The starting design was an antibody Fv that sat across the strands and neighbouring loops of its target, a MoaD/ThiS family protein from Chloroflexota.

The target sequence was: MGTKANVATVHIPAHWRDLAGGRETIEVSGNTLQRVLEGIAREAPELGAILMDGSTLRGEVAIAIDSEVTENDPLQPVPEGAEIFLIPAIAGGS

The starting Fv was: VH: QVQLVQSGAEVKKPGASVKVSCKASGYTSTSKSFNWMRQAPGQGLEWMGWIATYGGITKYADKFQGRVTFTLDTSISTAYMELSRLRSDDTAVYYCARRGYGTRAFAYWGQGTLVTVSS VL: DVVMTQSPLSLPVTLGQPASISCRSSQSVVLRSGATFLHWYLQKPGQSPQLLIYKVSNRYSGVPDRFSGSGSGTDFTLKISRVEAEDVGVYYCMQGYQFPYTFGQGTKLEIK

Modelled complex:
């Protein structure tokens, strides 16, 4: 994990914070979206279970990286210091 | 080059509300969120929060929670900050800003909007 | 909240002389990767703030190389190797590590 792996801040929406011990944010390592999702599952397993179906992001969840919604590509690059937002996709975009 | 142009100065009485606009124009930036800061006369800068362009996701600093609302009109690339139940200590210059990609630093700033709250 | 403390708050400087501004955070502003979200802004008289230095030591586009940043952990420094007249204004440090993002009190640089 050292200085070669990027670290992102994951912002947790209020209704999911109980799944992360009440935390508003967690830091996770990963240079790609897939690695970040794995990091969330290690750091907050209950939150990981809501976000993923097996090893892939659930279709009803969206991820925004630095305020841009991703296409949920597992290989999507995650830059160092990215701010990642977890979005229930049941509401349309605004 | 991104330009952020804010609405004009406002004078308000205590208890009123104010809505400040911030229109983004020019070259496309990689960051689409809007951040809001304020600066009371002769004082330093204070972050109020931000709004993302997708999903209406907002974060408000705790001090402003319950009094401030951020909204977007993406069709005209304009963000709005509304502050309610104004007090005299809300007198400040209000700034919108956008981050430079990958830095978490505010690279682009509006010109500021003076809001004066006086009886 | 992370409190950012600047010193000095007032900095009179003779043209052509160096200047140094200190910024201290009340807690670490460093991700476990080592990335440090400590930034410096200059607000010239009558203007909006402008970004000078991001992530401790990276000069923003168009910023002269007489400006440099350094530091680690909780202690950070902005240096101006030779102050010029256009450097007058208020300098702010800011942490972008955690919400709420917070600024130092500002350091007013003046030519004496």
């Amino acid at each position: 994990m050292g200085t070669k792996a990027n670290v992102a801040t994951v912002h947790i929406p209020a209704h999911w914070r109980d799944l992360a011990g009440g935390r508003e944010t967690i830091e996770v390592s990963g240079n790609t979206l897939q690695r970040v999702l794995e990091g969330i599952a290690r750091e907050a397993p209950e939150l990981g279970a809501i976000l993923m179906d097996g090893s892939t992001l659930r279709g009803e969840v969206a991820i925004a990286i630095d305020s841009e919604v991703t296409e949920n590509d597992p290989l999507q690059p995650v830059p160092e210091g990215a701010e990642i937002f977890l979005i229930p996709a049941i509401a349309g975009g605004s | 080059q991104v330009q952020l142009v804010q609405s004009g100065a406002e004078v308000k009485k205590p208890g009123a509300s104010v809505k400040v606009s911030c229109k983004a124009s020019g070259y496309t930036s990689t960051s689409k969120s809007f951040n809001w800061m304020r600066q009371a006369p002769g004082q330093g800068l204070e972050w109020m929060g931000w709004i993302a362009t997708y999903g209406g996701i907002t974060k408000y600093a705790d001090k402003f929670q319950g009094r401030v609302t951020f909204t977007l009109d993406t069709s005209i690339s304009t963000a709005y900050m509304e502050l309610s139940r104004l007090r005299s200590d809300d007198t400040a210059v209000y700034y919108c800003a956008r981050r430079g990609y990958g830095t978490r630093a505010f690279a682009y700033w509006g010109q500021g909007t003076l809001v004066t709250v006086s009886s | 909240d992370v409190v950012m403390t600047q010193s000095p708050l007032s900095l009179p400087v003779t043209l052509g002389q160096p200047a140094s501004i200190s910024c201290r955070s009340s807690q670490s502003v460093v991700l476990r990767s080592g990335a440090t979200f400590l930034h410096w802004y200059l607000q010239k008289p009558g203007q909006s703030p402008q970004l000078l230095i991001y992530k401790v030591s990276n000069r923003y586009s168009g910023v002269p190389d007489r400006f440099s940043g350094s530091g680690s952990g909780t202690d950070f420094t902005l240096k101006i190797s030779r102050v010029e007249a256009e450097d007058v204004g208020v300098y702010y440090c800011m942490q972008g590590y955690q919400f709420p993002y917070t600024f130092g009190q500002g350091t007013k640089l003046e030519i004496k």

Nothing was measured; every structure and every effect on binding came from a model. Numbering ran sequentially along each chain, not by an antibody scheme.

Heavy-chain Trp50, Tyr54 and Ile57 covered a hydrophobic patch formed by target Val69, Phe85 and Ile87. Heavy-chain Lys32, Arg99 and Arg104 paired with acids at target Asp66, Glu68 and Glu83, while the light chain's CDR-L1 lay over target Val7, Glu27 and Glu80.

In the first step, incorporating heavy-chain p.Trp50Ile was predicted to reduce affinity. The CDR-H2 tryptophan had rested on target Phe85, and without it the model could not place the antibody reliably. Isoleucine probably offered too little surface to replace the indole.

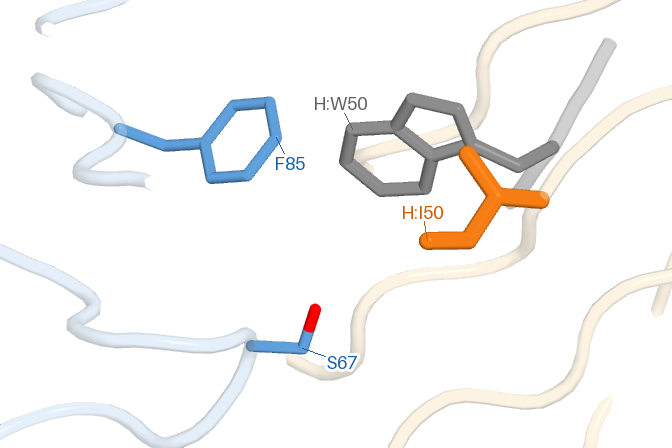
Heavy-chain p.Trp50Ile is shown near target Ser67 and Phe85, with the old side chain gray, the new one orange and target residues blue. Dashes in these pictures mark polar contacts in a single prediction; a bond that most other predictions lack is treated as absent in the text.

The binder was next changed by heavy-chain p.Lys32Asp, and what followed was a predicted impairment. The CDR-H1 lysine had formed a salt bridge with target Glu68. The variant had no dependable pose, but setting one acid against another was a plausible cause.

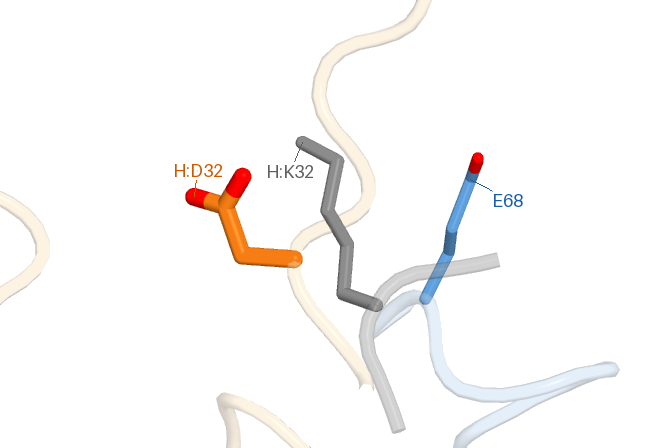
Heavy-chain p.Lys32Asp is shown beside target Glu68.

The model suggested that heavy-chain p.Tyr54Leu left affinity about where it was. Leucine kept this CDR-H2 position against target Val69 but lost Ile87, so a smaller hydrophobic group apparently sufficed. The starting design remained the running best.

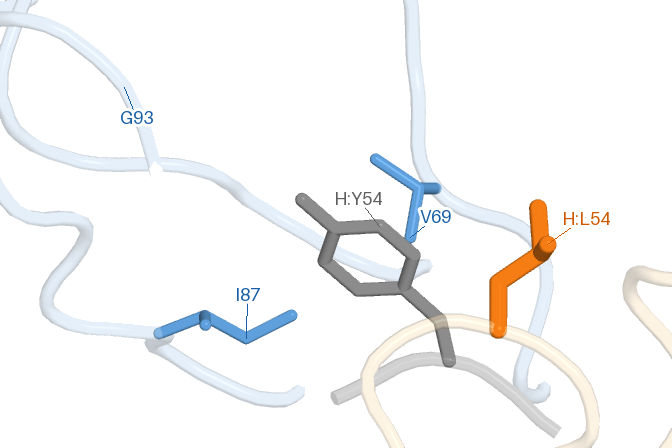
Heavy-chain p.Tyr54Leu appears with target Val69, Ile87 and Gly93.

By the model's account, heavy-chain p.Arg104Ile likely diminished binding. This CDR-H3 arginine had hydrogen-bonded to target Thr9 and the Gly81 backbone, and lain against Glu83 in a salt bridge. Isoleucine could supply none of that polar chemistry, which may explain why no convincing pose emerged.

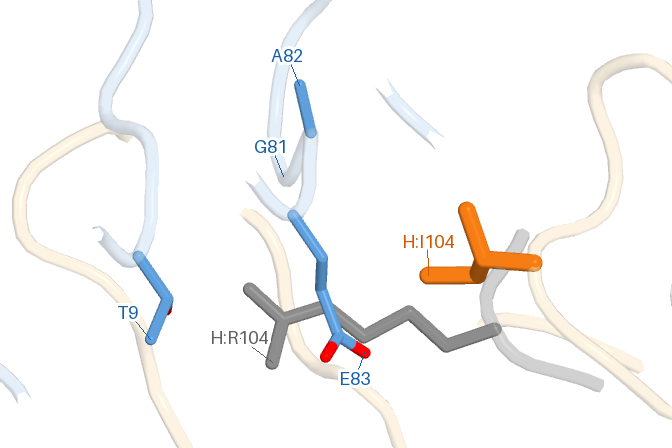
Heavy-chain p.Arg104Ile is overlaid on the earlier pose, near target Thr9, Gly81 and Glu83.

Incorporating heavy-chain p.Ser33Glu and p.Ala52Met was predicted to boost affinity. In CDR-H1, serine had only grazed target Ser67, whereas glutamate hydrogen-bonded to it. In CDR-H2, alanine had made no lasting contact, whereas the long, flexible methionine reached target Ala64, Ser67 and Phe85. Heavy-chain Arg104 lost its salt bridge to target Glu83, but the gains seemingly outweighed that. Neither mutation could be credited alone, and both entered the running best.

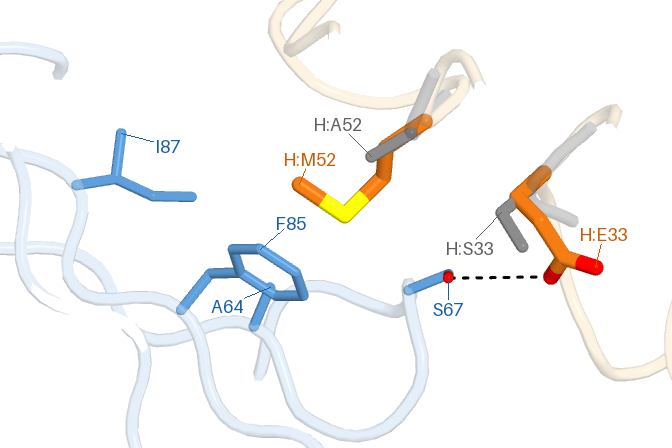
Heavy-chain p.Ser33Glu and p.Ala52Met appear with target Ala64, Ser67, Phe85 and Ile87.

That design was changed by heavy-chain p.Glu33Val and p.Trp50Asn, and predicted binding fell sharply. Valine could not keep the hydrogen bond to target Ser67, and asparagine lacked the broad ring that had covered Phe85. With no reliable pose, either loss or both could have been responsible.

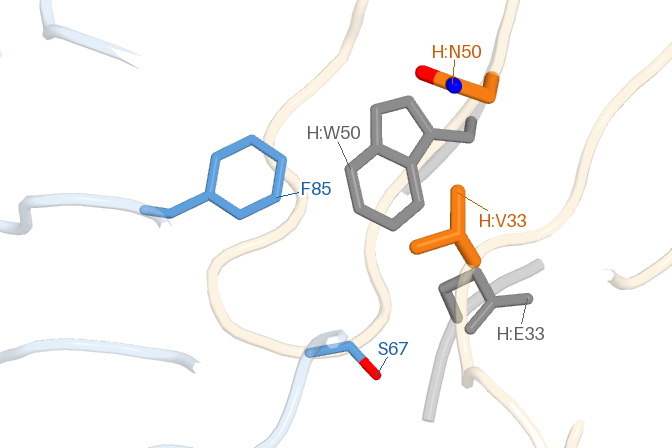
Heavy-chain p.Glu33Val and p.Trp50Asn appear with target Ser67 and Phe85.

The model suggested that heavy-chain p.Met52Ile and p.Ile57Trp left affinity lower than before. Ile52 kept target Phe85 but lost Ala64 and Ser67. Trp57 exchanged target Ile87 for His11, Ile12, Pro13 and Phe85, while light-chain Arg32 stopped packing against target Glu27. The bulky tryptophan touched more of the target, but perhaps the pair fitted it less well.

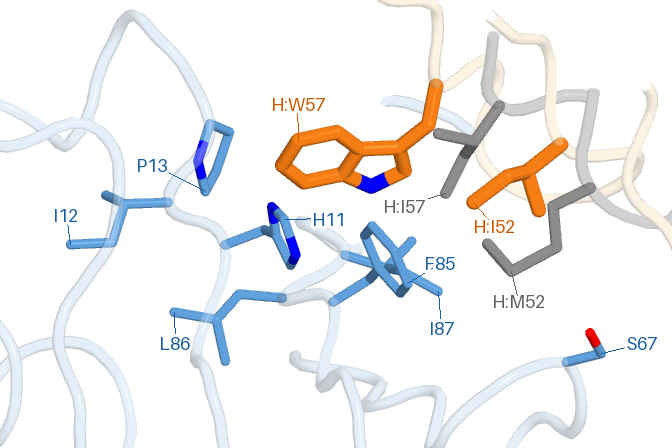
Heavy-chain p.Met52Ile and p.Ile57Trp are shown among target His11, Pro13, Ser67, Phe85 and Ile87.

According to the model, heavy-chain p.Gly100Ser likely had no real effect on binding. Neither residue at this CDR-H3 position held on to the target. Neighbouring heavy-chain Tyr101 gained contact with target Asp66, without evident benefit, and the mutation was not kept.

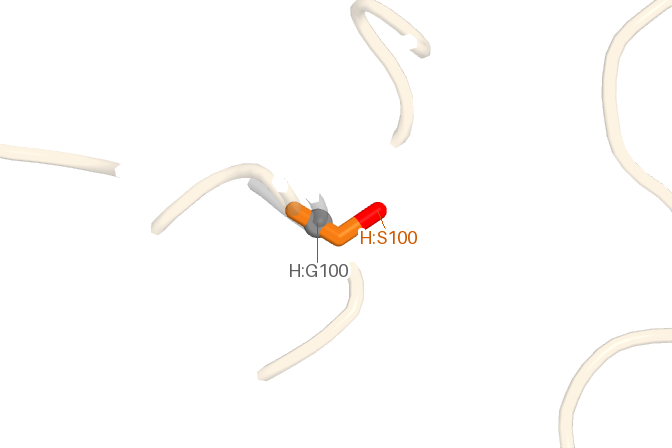
Heavy-chain p.Gly100Ser is shown with no target residue close enough to draw.

Incorporating heavy-chain p.Arg104Ser and light-chain p.Phe99Leu was predicted to reduce affinity greatly. The arginine had engaged target Thr9, Gly81 and Glu83, and the CDR-L3 phenylalanine had leaned on target His11. The variant could not be placed with confidence. The earlier isoleucine result made the missing arginine a suspect, though losing the ring may have added to the damage.

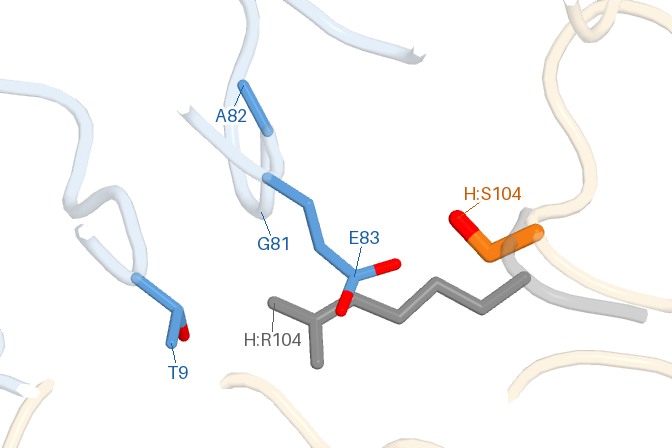
Heavy-chain p.Arg104Ser is overlaid on the earlier pose, near target Thr9, Gly81 and Glu83.

The binder was then changed by heavy-chain p.Tyr54Trp and light-chain p.Ser33Gly, and modelled binding suffered. Tryptophan covered target Val69 and Ile87 as tyrosine had. In CDR-L1, glycine gave up serine's contact with target Val7 and its hydrogen bond to Glu80, making a backbone hydrogen bond to target Lys4 instead. That trade looked the likelier cost, although the mutations were not separated.

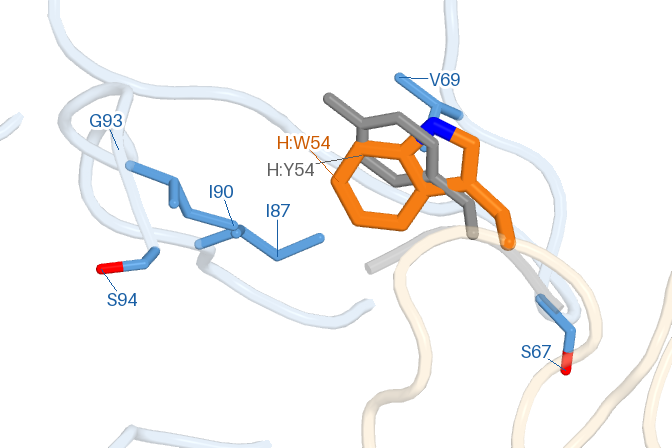
Heavy-chain p.Tyr54Trp appears with target Ser67, Val69, Ile87 and Ile90.

The model suggested that heavy-chain p.Trp50Ser and p.Met52Asn left affinity far lower than before. Tryptophan and methionine had both pressed against target Phe85, and methionine had also reached Ala64 and Ser67. No trustworthy pose was found, presumably because two smaller, polar side chains could not cover this largely hydrophobic surface.

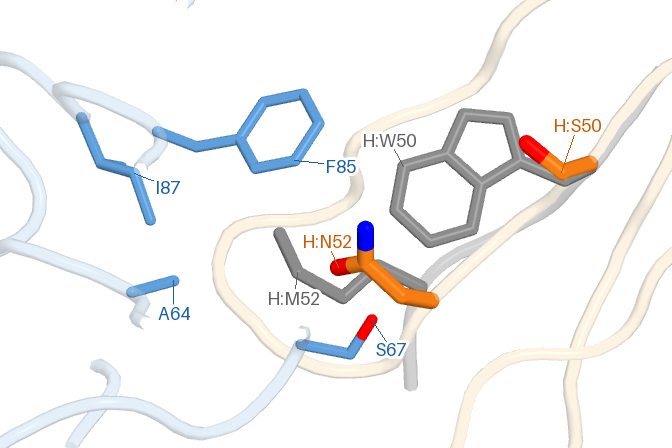
Heavy-chain p.Trp50Ser and p.Met52Asn are overlaid on the earlier pose, near target Ala64, Ser67, Phe85 and Ile87.

From what the model said, heavy-chain p.Thr30Asn and light-chain p.Tyr97Asn likely diminished binding. In CDR-H1, asparagine merely brushed target Glu68, where threonine had made no lasting contact. In CDR-L3, the shorter asparagine lost tyrosine's hydrogen bond to target Glu27. That loss may have outweighed the gains elsewhere, which included new heavy-chain contacts with target Ser67 and a restored salt bridge from heavy-chain Arg104 to target Glu83.

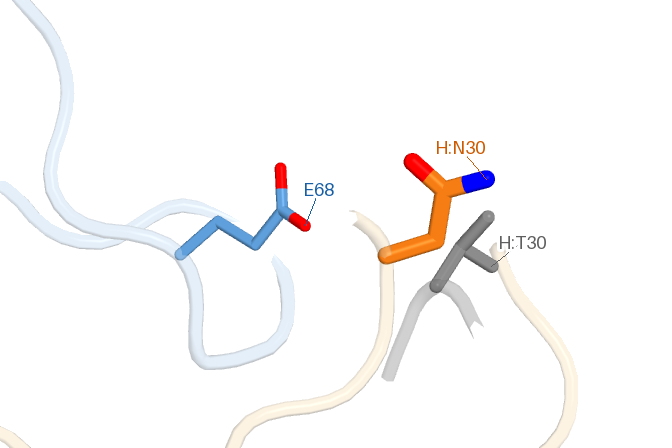
Heavy-chain p.Thr30Asn is shown beside target Glu68.

Incorporating heavy-chain p.Tyr54Phe and light-chain p.Ala35Val was predicted to leave affinity essentially unaltered. Phenylalanine still lay on target Val69 and Ile87, and the CDR-L1 valine, like alanine, on target Glu80. The tyrosine hydroxyl thus seemed dispensable, and the running best stood.

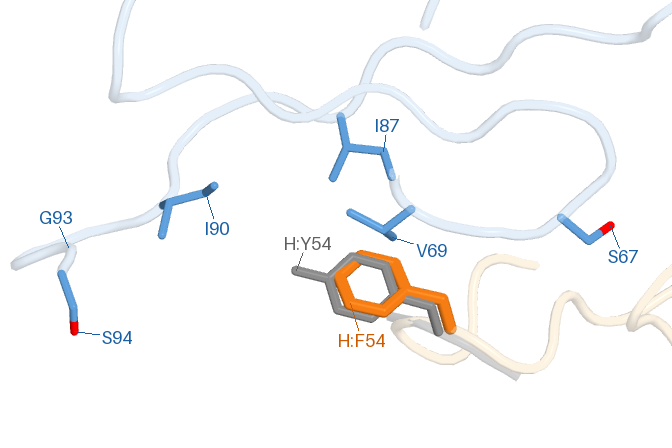
Heavy-chain p.Tyr54Phe appears with target Ser67, Val69, Ile87 and Ile90.

In the next step the binder was changed by heavy-chain p.Ser31Val and light-chain p.Leu31Phe, with no net effect on predicted binding. Neither serine nor valine engaged the target steadily, while phenylalanine took over leucine's contacts with target Val7 and Glu27. The antibody shifted, however. Heavy-chain Arg99 moved its salt bridge from target Glu83 to Asp66, heavy-chain Trp50 and Tyr101 gained packing, and light-chain Ser33 let go of target Val7 and Glu80. These changes apparently cancelled, and neither mutation was kept.

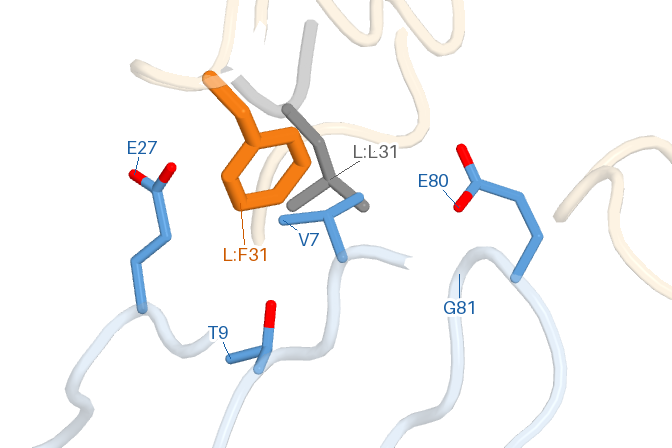
Light-chain p.Leu31Phe is shown among target Val7, Thr9, Glu27 and Glu80.

The model suggested that heavy-chain p.Lys32Tyr and light-chain p.Ala35Ile left affinity lower than before. In the running best, the lysine only skimmed target Ser67 and Glu68, and tyrosine skimmed Ser67 alone. Isoleucine stayed against target Glu80, and the heavy chain even gained contacts with target Ala62, Asp66 and Ser67. The contacts did not explain the decline, though removing a positive charge near an acidic loop may have mattered.

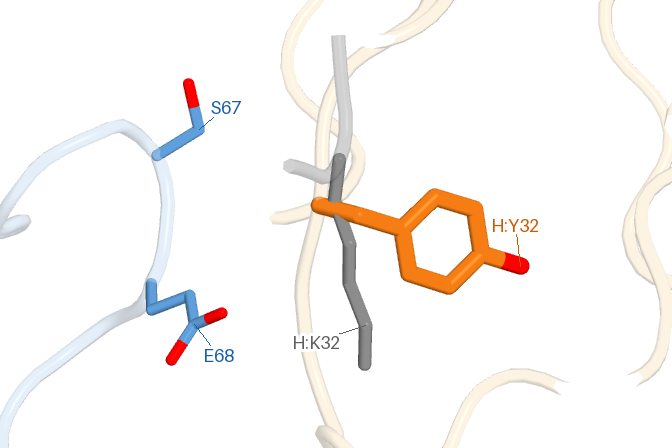
Heavy-chain p.Lys32Tyr appears with target Ser67 and Glu68.

By the model's account, light-chain p.Leu31Asp likely diminished binding severely. Leucine had nestled against target Val7 and Glu27, and the variant had no credible pose. Since phenylalanine had been tolerated here, the probable trouble was losing hydrophobic cover while placing a negative charge beside a glutamate.

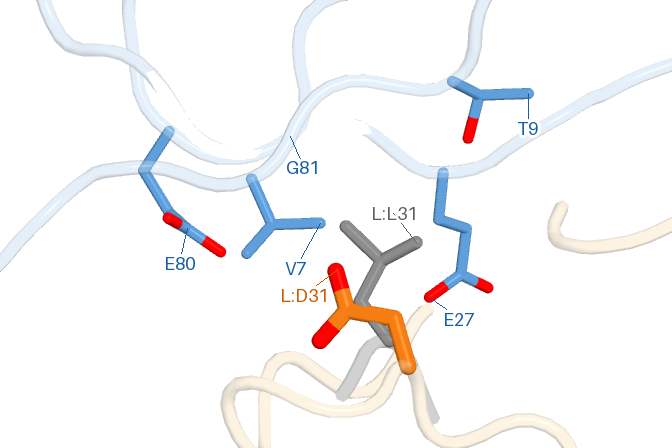
Light-chain p.Leu31Asp is overlaid on the earlier pose, near target Val7, Glu27 and Glu80.

Incorporating heavy-chain p.Gly55Lys and light-chain p.Ala35Val was predicted to boost affinity. The CDR-H2 glycine had made no lasting contact, and lysine only just reached target Ala89. Valine kept alanine's place against target Glu80, while light-chain Phe99 gained contact with target Phe85. The same valine had brought no gain alongside heavy-chain p.Tyr54Phe, hinting at a role for the lysine or the combination, but the contacts gave no clear explanation. Both mutations joined the running best.

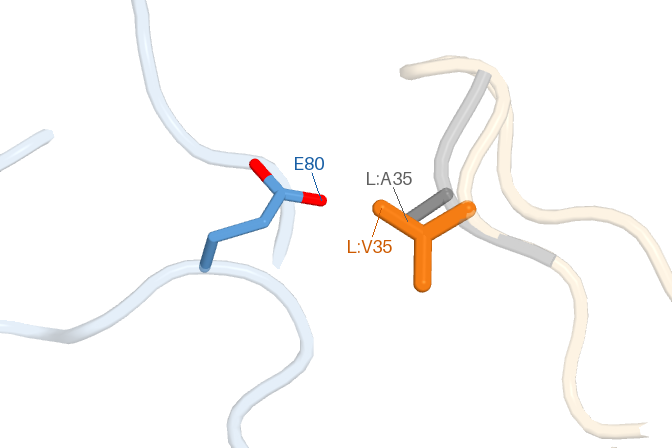
Light-chain p.Ala35Val is shown beside target Glu80.

That design was changed by light-chain p.Tyr101Arg, and what followed was a predicted enhancement of binding. The CDR-L3 tyrosine had hydrogen-bonded to target Glu83, whereas arginine formed a salt bridge, probably a better match for the carboxylate. Heavy-chain Arg99 also gained a salt bridge to target Asp66, light-chain Phe99 settled against target Glu83, and heavy-chain Lys59 no longer sat near the like charge of target Arg17. The mutation was kept.

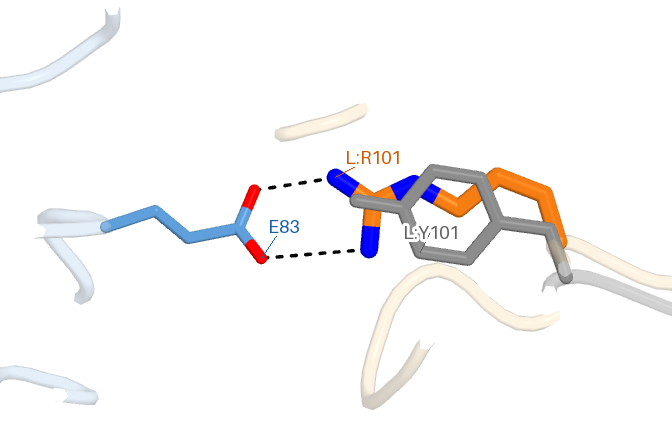
Light-chain p.Tyr101Arg is shown beside target Glu83.

The overall best design carried heavy-chain p.Ser33Glu, p.Ala52Met and p.Gly55Lys with light-chain p.Ala35Val and p.Tyr101Arg. Its interface was modelled with confidence, and it was predicted to bind far better than the start.

Its sequence was: VH: QVQLVQSGAEVKKPGASVKVSCKASGYTSTSKEFNWMRQAPGQGLEWMGWIMTYKGITKYADKFQGRVTFTLDTSISTAYMELSRLRSDDTAVYYCARRGYGTRAFAYWGQGTLVTVSS VL: DVVMTQSPLSLPVTLGQPASISCRSSQSVVLRSGVTFLHWYLQKPGQSPQLLIYKVSNRYSGVPDRFSGSGSGTDFTLKISRVEAEDVGVYYCMQGYQFPRTFGQGTKLEIK

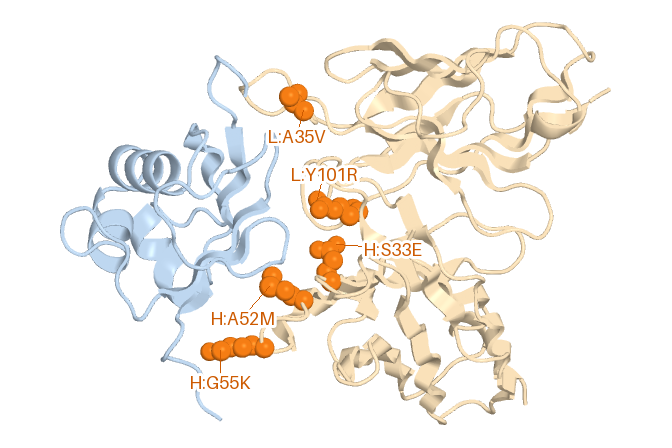
The whole final complex is shown with the target pale blue, the antibody pale orange and the side chains that differ from the start as orange spheres.

Taken together, the predictions favored hydrophobic cover for the patch around target Phe85 and Ile87: on the heavy chain, a broad tryptophan at 50, a flexible methionine at 52 and isoleucine at 57. Heavy-chain position 54 was more forgiving, accepting tyrosine, leucine or phenylalanine against target Val69. On the light chain, position 31 suited leucine or phenylalanine over target Val7, and Phe99 covered target His11.

They also favored positive charge facing target Asp66, Glu68 and Glu83, supplied by heavy-chain Lys32, Arg99 and Arg104 and light-chain Arg101. Hydrogen-bonding side chains completed the interface, with heavy-chain Glu33 at target Ser67, light-chain Ser33 at target Glu80 and light-chain Tyr97 at target Glu27, although each was changed only alongside another mutation. The predictions argued against shrinking heavy-chain Trp50, replacing heavy-chain Arg104 with a shorter neutral residue, or setting an acid against target Glu27 or Glu68.